Target, the FAD assembly factor SdhE from a Gammaproteobacteria bacterium: MSASPNILWRCRRGIREMDLLLQQFVSRHYKDLTDEQKKSFSSLLDEADLDIMDWIMGRKPAPTEEYRNLINLICDINNPNYR
Starting binder, a nanobody: QVQLVESGGGLVQAGGSLRLSCAASGRTSSSNLMGWFRQAPGKEREFVAVVDDSGDSTDYAHSVKGRFTISRDNAKNTVYLQMNSLKPEDTAVYYCAVALYNRYEPAEEYWGQGTQVTVSS

Co-folded model of the target and the binder:
Amino acid sequence: MSASPNILWRCRRGIREMDLLLQQFVSRHYKDLTDEQKKSFSSLLDEADLDIMDWIMGRKPAPTEEYRNLINLICDINNPNYR
Amino acid sequence: QVQLVESGGGLVQAGGSLRLSCAASGRTSSSNLMGWFRQAPGKEREFVAVVDDSGDSTDYAHSVKGRFTISRDNAKNTVYLQMNSLKPEDTAVYYCAVALYNRYEPAEEYWGQGTQVTVSS
């Protein structure tokens, strides 16, 4: 199932790199998430922008295994071969 | 650029109905969301309803579910909000919003100027 309109709207945070990652992740992979992963993703979108950015940039690990797994999936989408 | 023009606001007695319209003009994309938000005096703007580009997938704030219905007419690039069983707490400025999605850039977000809805007891 594709993401609900509410999920898509919540993916727009006003930070270019995060918006692109979340938008592309939802477009390509959201339908393949389990129901538990979809619930965890919705919870992730409730977290503060700076925390999410720190997790995506690898400045600190996300606090739960579920979040860490989601962050890894989100980052894989965009060819993470940055140096 | 997208311009959004809301209409249909006004004064109505509690229990009554209003239908808001919002016409979008300018650059659009086939992948977009259209929605309604509202802001009462002294409060933060809150989500009311949203609909996807097909018109088939919708979502609503809990406070309006069952009373409000969002719909869209893609031939006219217009979104509607049918508001039934209105309550004084629905009094607010209602804003139309559009998010345009594209593959390589962040979604672009556009807002209308708002239309006043006042519900009297």

The site on the target lies mostly on helices: P5, N6, L8, W9, R16, D19, L20, Q23 and Q24, with S4 and R12 in loops. It mixes a greasy patch (P5, L8, W9, L20) with positive charge (R12, R16), one acid (D19) and polar side chains (N6, Q23, Q24). A binder therefore has to offer nonpolar surface in some places and polar or charged groups in others.

A nanobody reaches its target mainly through three loops, CDR1, CDR2 and CDR3. Binder residues are counted straight along the chain shown, not by an antibody scheme. L33W means that leucine 33 of the binder becomes tryptophan. Each variant is compared with the template, the best design up to that point.

Structures and outcomes here are all computed, not measured: a variant's change in binding is read from how favorably a structure prediction model rates its interface. The starting binder has no placement on the target that the model trusts, so its contacts cannot be described.

**D59F**

What happens when an acid in CDR2 becomes a large aromatic? D59F comes out behind in the prediction, and the template stays as it is. Aspartate is small and negatively charged; phenylalanine is bulky and nonpolar, so the edit changes size and charge together. Neither version is placed reliably, so no contact explains the result.

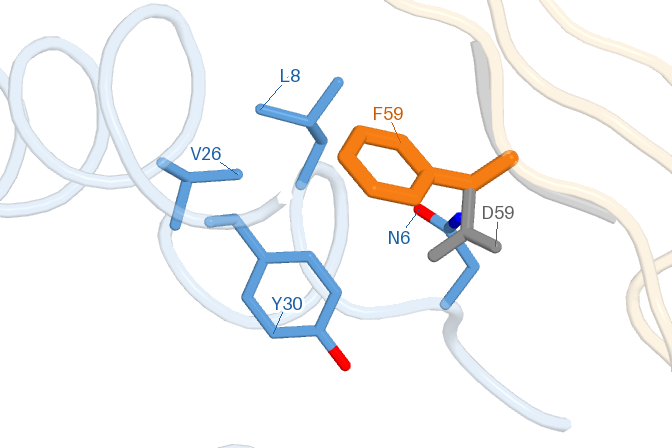
Close-up of D59F, with the old side chain in gray, the new one in orange, and target residues N6, L8, V26 and Y30 in blue. Each close-up shows one of several predicted models, with close polar atoms joined by dashes; the description keeps to bonds found in a majority of the models.

**D59Q + Y101L**

Does it help to give position 59 a neutral polar side chain while Y101, in CDR3, becomes a leucine? This pair is predicted to diminish binding, and the template is kept. D59Q removes a charge; Y101L trades an aromatic ring and its hydroxyl for a smaller, purely greasy side chain. The model still finds no dependable pose, so the loss can't be assigned to either edit.

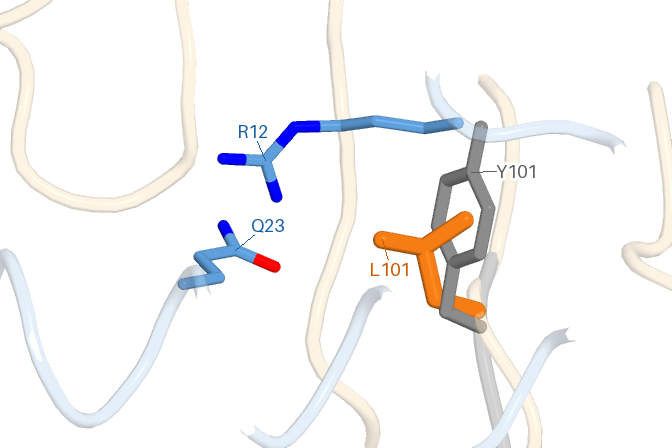
Close-up of Y101L, with the old binder laid onto the new pose and target residues R12 and Q23 drawn.

**L33W + Y104W**

Can two tryptophans, one in CDR1 and one in CDR3, find a grip on the greasy patch? The variant falls behind the template, which remains in place. Tryptophan offers a broad nonpolar surface, but it also needs room. With no trusted placement before or after, the contacts can't say whether room is the problem here.

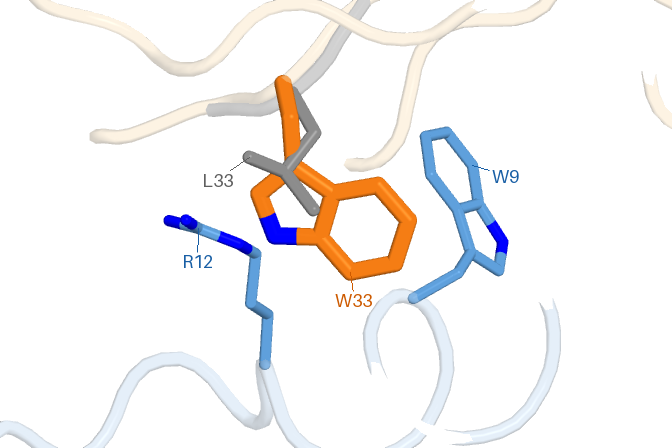
Close-up of L33W, with the old binder laid onto the new pose and target residues W9 and R12 drawn.

**A99L + N102E**

What if CDR3 gains a larger greasy side chain at 99 and a negative charge at 102? This variant comes out far ahead in the prediction and becomes the new template. The model now settles on a pose. L99 lies against the target's W9 and R12, while E102 only grazes Q23. The added nonpolar surface at 99 probably suits W9, but the edits arrive together, so their shares remain unknown.

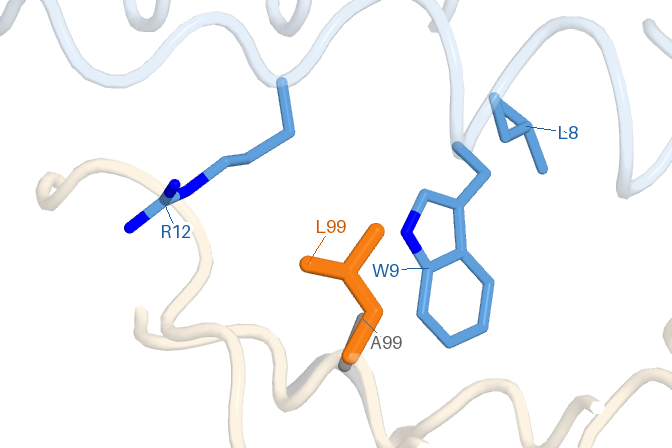
Close-up of A99L, with target residues L8, W9 and R12 drawn.

**L99G + A107S**

How does the interface respond when L99 loses its whole side chain and A107, also in CDR3, gains a hydroxyl? Predicted binding drops sharply, and the template holds. In the template, L99 covers W9 and R12, and the backbone of A107 hydrogen-bonds to R12 and Q23. In the variant the trusted pose is gone, and both sets of contacts with it. Glycine has no side chain to cover W9, which may contribute, though A107S could matter too.

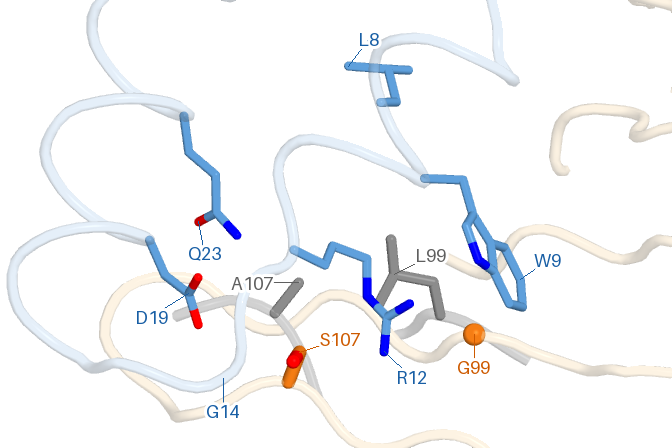
Close-up of L99G and A107S, with target residues L8, W9, R12, G14, D19 and Q23 drawn.

**M34Y + V50Y**

Would tyrosines at 34 in CDR1 and 50 in CDR2 make more of the patch around W9? The pair is predicted to diminish binding severely, so neither edit is carried forward. V50 sits snugly against P5, N6 and W9, whereas M34 has only a marginal touch on W9. With both tyrosines in place, the model no longer commits to a pose. One plausible reason is size: a ring at 50 may not fit where valine does.

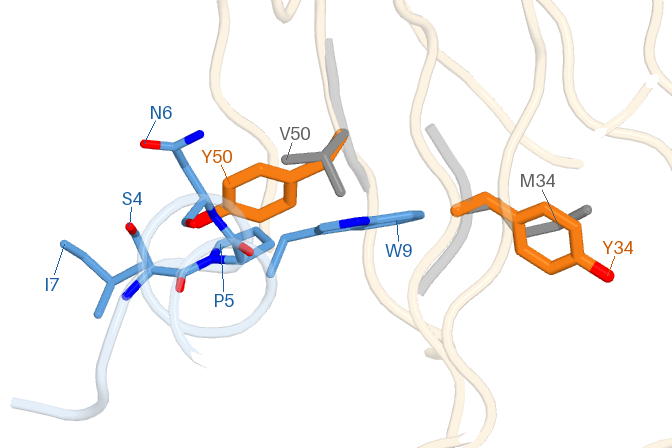
Close-up of M34Y and V50Y, with the variant laid onto the earlier design's pose and target residues S4, P5, N6, I7 and W9 drawn.

**A107N**

Can position 107 carry a polar side chain when its backbone is already doing the bonding? On this template, A107N comes out behind, and alanine stays. The backbone hydrogen bonds to R12 and Q23 survive the edit, but the asparagine side chain adds no listed contact. Meanwhile, Y101 no longer rests against Q23. That lost contact may account for part of the drop.

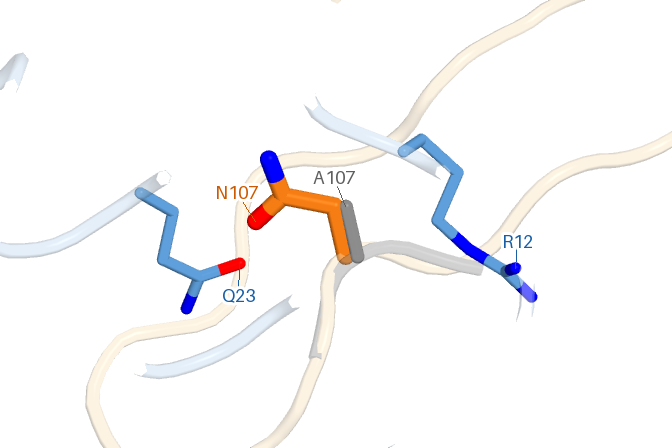
Close-up of A107N, with target residues R12 and Q23 drawn.

**Y101F**

Does the hydroxyl of Y101 matter? Y101F leaves predicted binding about where it was, so the template does not change. Y101 rests against Q23; F101 makes only light contact with L8 and Q23. The edit removes a polar group but keeps the ring, and the near-tie suggests that the hydroxyl contributes little here.

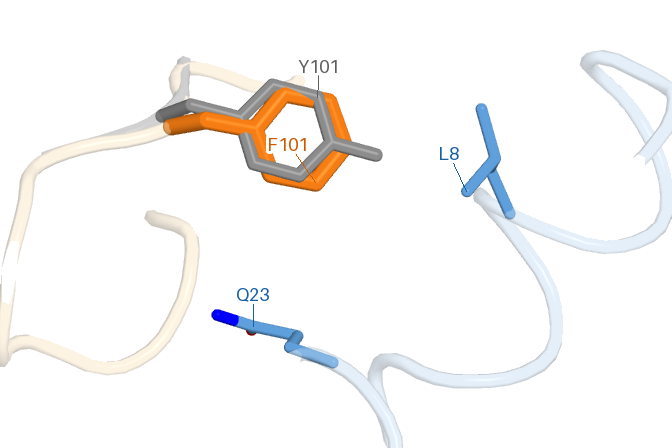
Close-up of Y101F, with target residues L8 and Q23 drawn.

**A97V**

Is there space for a slightly larger greasy side chain at the base of CDR3? A97V falls far behind in the prediction, and the template keeps its alanine. A97 lies directly against W9. Valine is just as nonpolar, yet the trusted pose disappears. Since this is a single edit, the loss belongs to it, and the likely reason is bulk: the space beside W9 seems to suit a very small side chain.

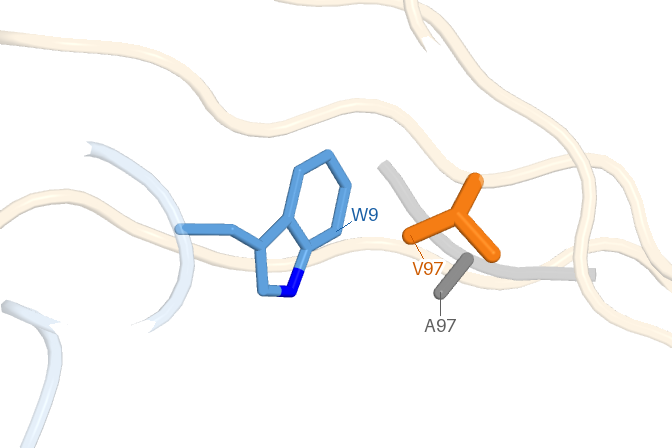
Close-up of A97V, with target residue W9 drawn.

**L33I + E105Q**

What changes when L33 is reshaped to isoleucine and E105, in CDR3, gives up its charge? The variant is predicted to bind less well than the template, which stays. I33 still covers P5, L8 and W9, just as L33 does. At 105, the backbone hydrogen bond to Q23 remains, but the salt bridge to R16 is lost, because glutamine is neutral. New contacts from D52 to P5 and from D59 to N6 do not make up the difference. The missing salt bridge is a reasonable suspect, though L33I is not cleared.

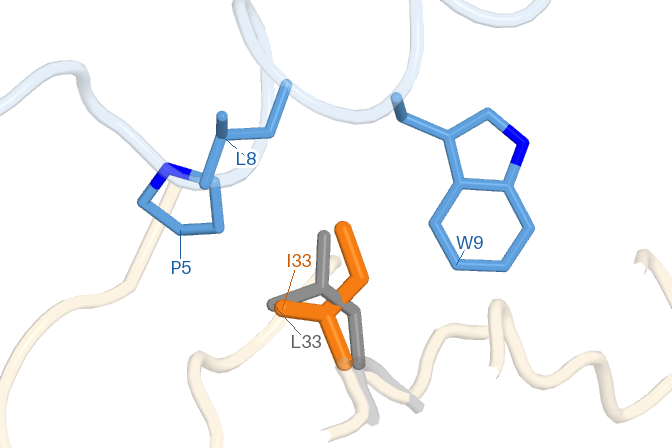
Close-up of L33I, with target residues P5, L8 and W9 drawn.

**L33D + E102P**

Can the greasy patch accept an acid at 33, with a proline at 102? This pair comes out far behind, and the template is unchanged. L33 covers P5, L8 and W9, while E102 has only a slight touch on Q23. The variant has no trusted pose. A charged side chain is a poor match for such nonpolar neighbors, which may explain much of the loss, but proline also stiffens the backbone and could share the blame.

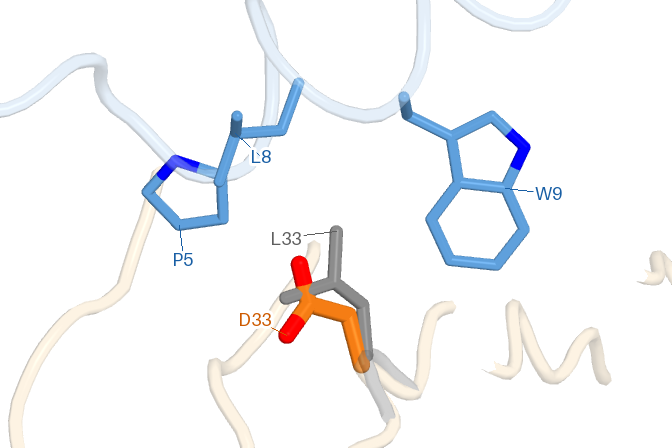
Close-up of L33D, with the variant laid onto the earlier design's pose and target residues P5, L8 and W9 drawn.

**Y101L**

How does leucine at 101 fare now that the template has a defined pose? Y101L is predicted to boost binding and becomes part of the template. The gain does not come from a contact made by the new side chain: Y101 rests against Q23, but L101 holds no lasting contact with the target. Instead, the backbone of neighboring E102 gains a hydrogen bond to Q23. That bond may help, but the contacts leave the improvement only partly explained.

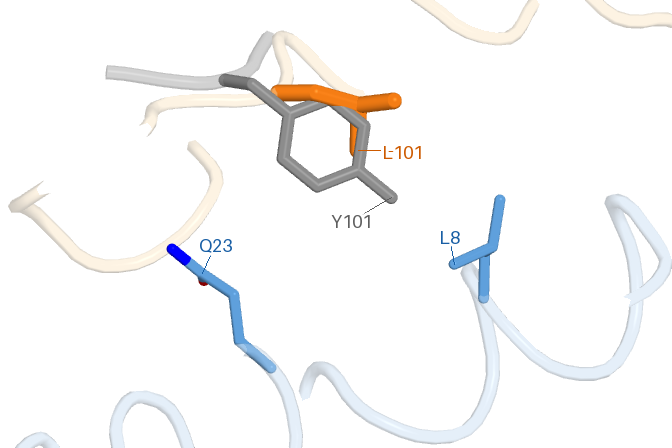
Close-up of Y101L, with target residues L8 and Q23 drawn.

**A107S + E108D**

Do a small hydroxyl at 107 and a shorter acid at 108 improve the end of CDR3? The variant comes out behind, and both edits are dropped. In the template, the backbone of A107 hydrogen-bonds to Q23, and E108 has no stable contact. Afterward, S107 and D108 each only skim R12, the bond to Q23 is missing, and P106 no longer lies against D19. Losing those contacts fits the weaker prediction, without separating the two edits.

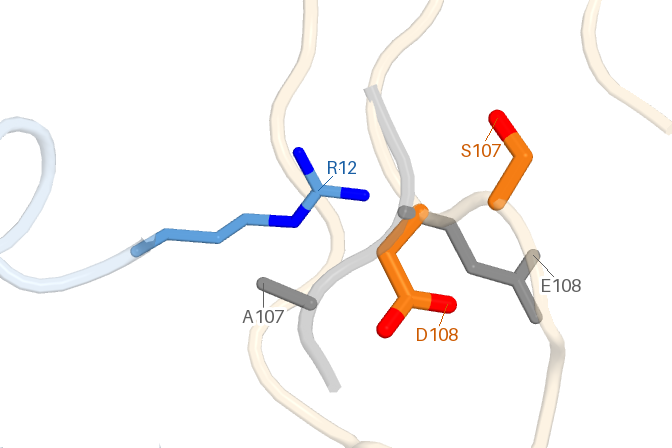
Close-up of A107S and E108D, with the old binder laid onto the new pose and target residue R12 drawn.

**A107N**

Does asparagine at 107 behave differently now that residue 101 is leucine? On this template, A107N comes out ahead and is carried forward. The backbone of N107 hydrogen-bonds to both R12 and Q23, and the residue has a further hydrogen bond to Q23. L101 now rests against L8, although P106 gives up its contact with D19. Asparagine's polar side chain probably suits Q23, and the earlier loss with Y101 present shows that the benefit depends on its surroundings.

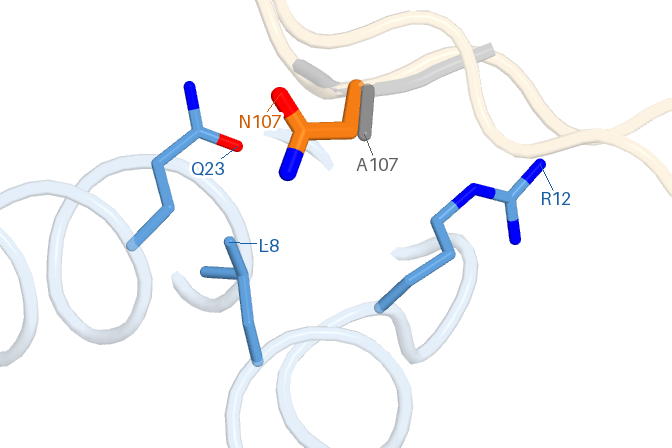
Close-up of A107N, with target residues L8, R12 and Q23 drawn.

**D59W + N107R**

What do a large aromatic at 59 and a positive charge at 107 do together? They are predicted to diminish binding drastically, so the template stands. D59 lies against N6, and N107 hydrogen-bonds to R12 and Q23. None of this survives in a pose the model trusts. Arginine at 107 would bring positive charge near the target's R12, a likely source of repulsion, but the bulk of W59 may be equally to blame.

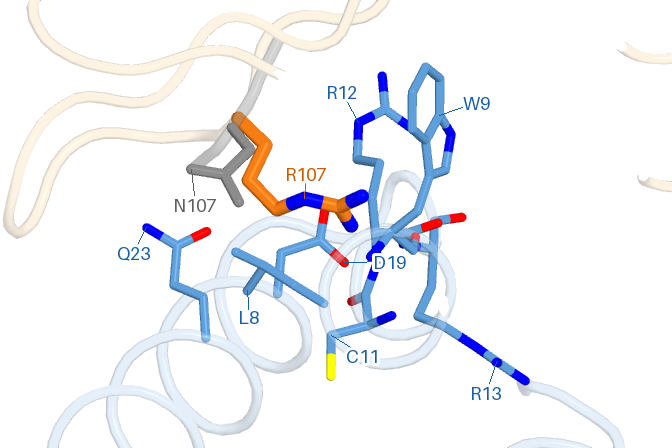
Close-up of N107R, with the variant laid onto the earlier design's pose and target residues L8, W9, C11, R12, R13, D19 and Q23 drawn.

**D59S + E109D**

Can both acids be trimmed, one to serine and the other to a shorter acid? The variant falls behind in the prediction, and the template keeps D59 and E109. S59 still lies against N6, so that contact survives. E109, in CDR3, hydrogen-bonds to W9 and lies along R12; D109 forms a salt bridge with R12 instead, without the bond to W9. The shorter acid may reach less of the site, but the two edits cannot be told apart.

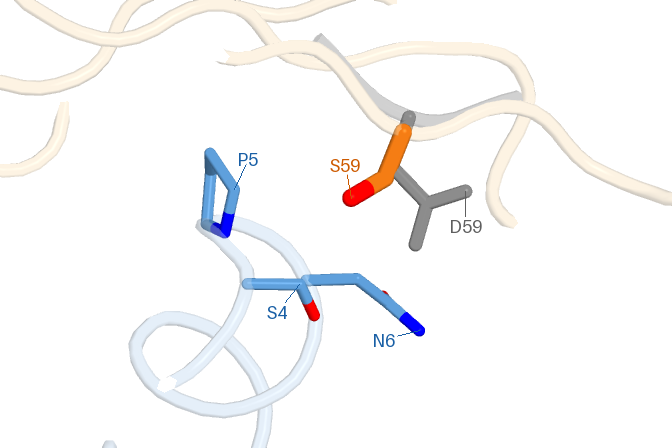
Close-up of D59S, with target residues S4, P5 and N6 drawn.

**V50N + D59Y**

What if the valine facing the greasy patch turns polar while D59 becomes tyrosine? Predicted binding falls steeply, and neither edit is kept. V50 covers P5, N6 and W9, and D59 touches N6; the variant has no reliable pose in which to keep either contact. Asparagine is a weaker match than valine for P5 and W9, which may be part of the reason, alongside the added bulk at 59.

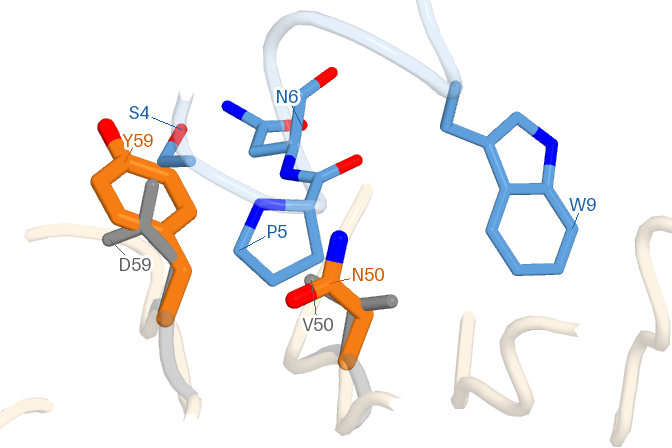
Close-up of V50N and D59Y, with the variant laid onto the earlier design's pose and target residues S4, P5, N6 and W9 drawn.

**The best design**

The best design overall is the template that carries A99L, N102E, Y101L and A107N. It is predicted to bind far better than the starting binder, and its modelled interface is a confident one. Whether it binds in reality is unknown.

Best design: QVQLVESGGGLVQAGGSLRLSCAASGRTSSSNLMGWFRQAPGKEREFVAVVDDSGDSTDYAHSVKGRFTISRDNAKNTVYLQMNSLKPEDTAVYYCAVLLLERYEPNEEYWGQGTQVTVSS

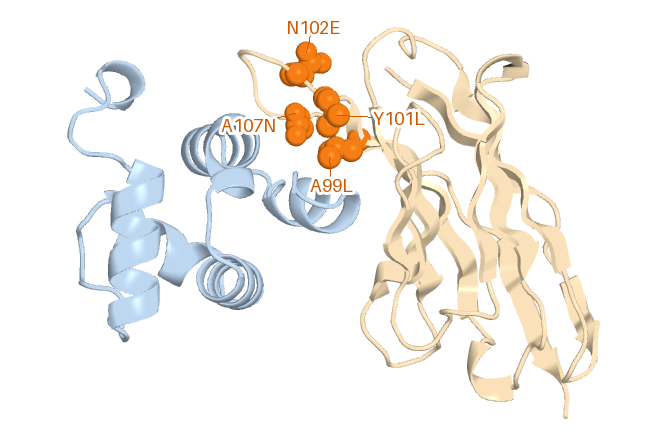
The whole final complex, with the target in pale blue, the binder in pale orange, and the side chains that differ from the start as orange spheres.

**What this target wants from a binder**

The predictions favor a greasy center around W9. L33, V50, A97 and L99 all lie against it, helped by F37 from the framework. Position 97 has the clearest rule: keep it very small, since valine alone costs the pose. Position 50 favors a compact nonpolar side chain; tyrosine and asparagine both fail there, though each time with a partner edit. Position 33 favors a leucine. Isoleucine keeps the same contacts, while aspartate looks unsuitable, again with a partner edit in play. At 99, leucine serves well and glycine appears too little.

Around that center, polar and charged groups matter. E105 pairs with R16, and the predictions favor keeping its negative charge. E109 reaches W9 and R12, and shortening it appears unhelpful. N107 answers R12 and Q23, but asparagine helps only once residue 101 is leucine; serine and arginine both accompany losses. At 102, glutamate's backbone bonds to Q23, while the value of its side chain is never isolated.

Position 59 favors the original aspartate beside N6: every replacement tried comes out behind, although only phenylalanine is tested alone, and before any trusted pose exists. The broader advice is to match nonpolar side chains to P5, L8 and W9, place acids near R12 and R16, avoid bulk where the fit is close, and retest an edit when its neighbors change.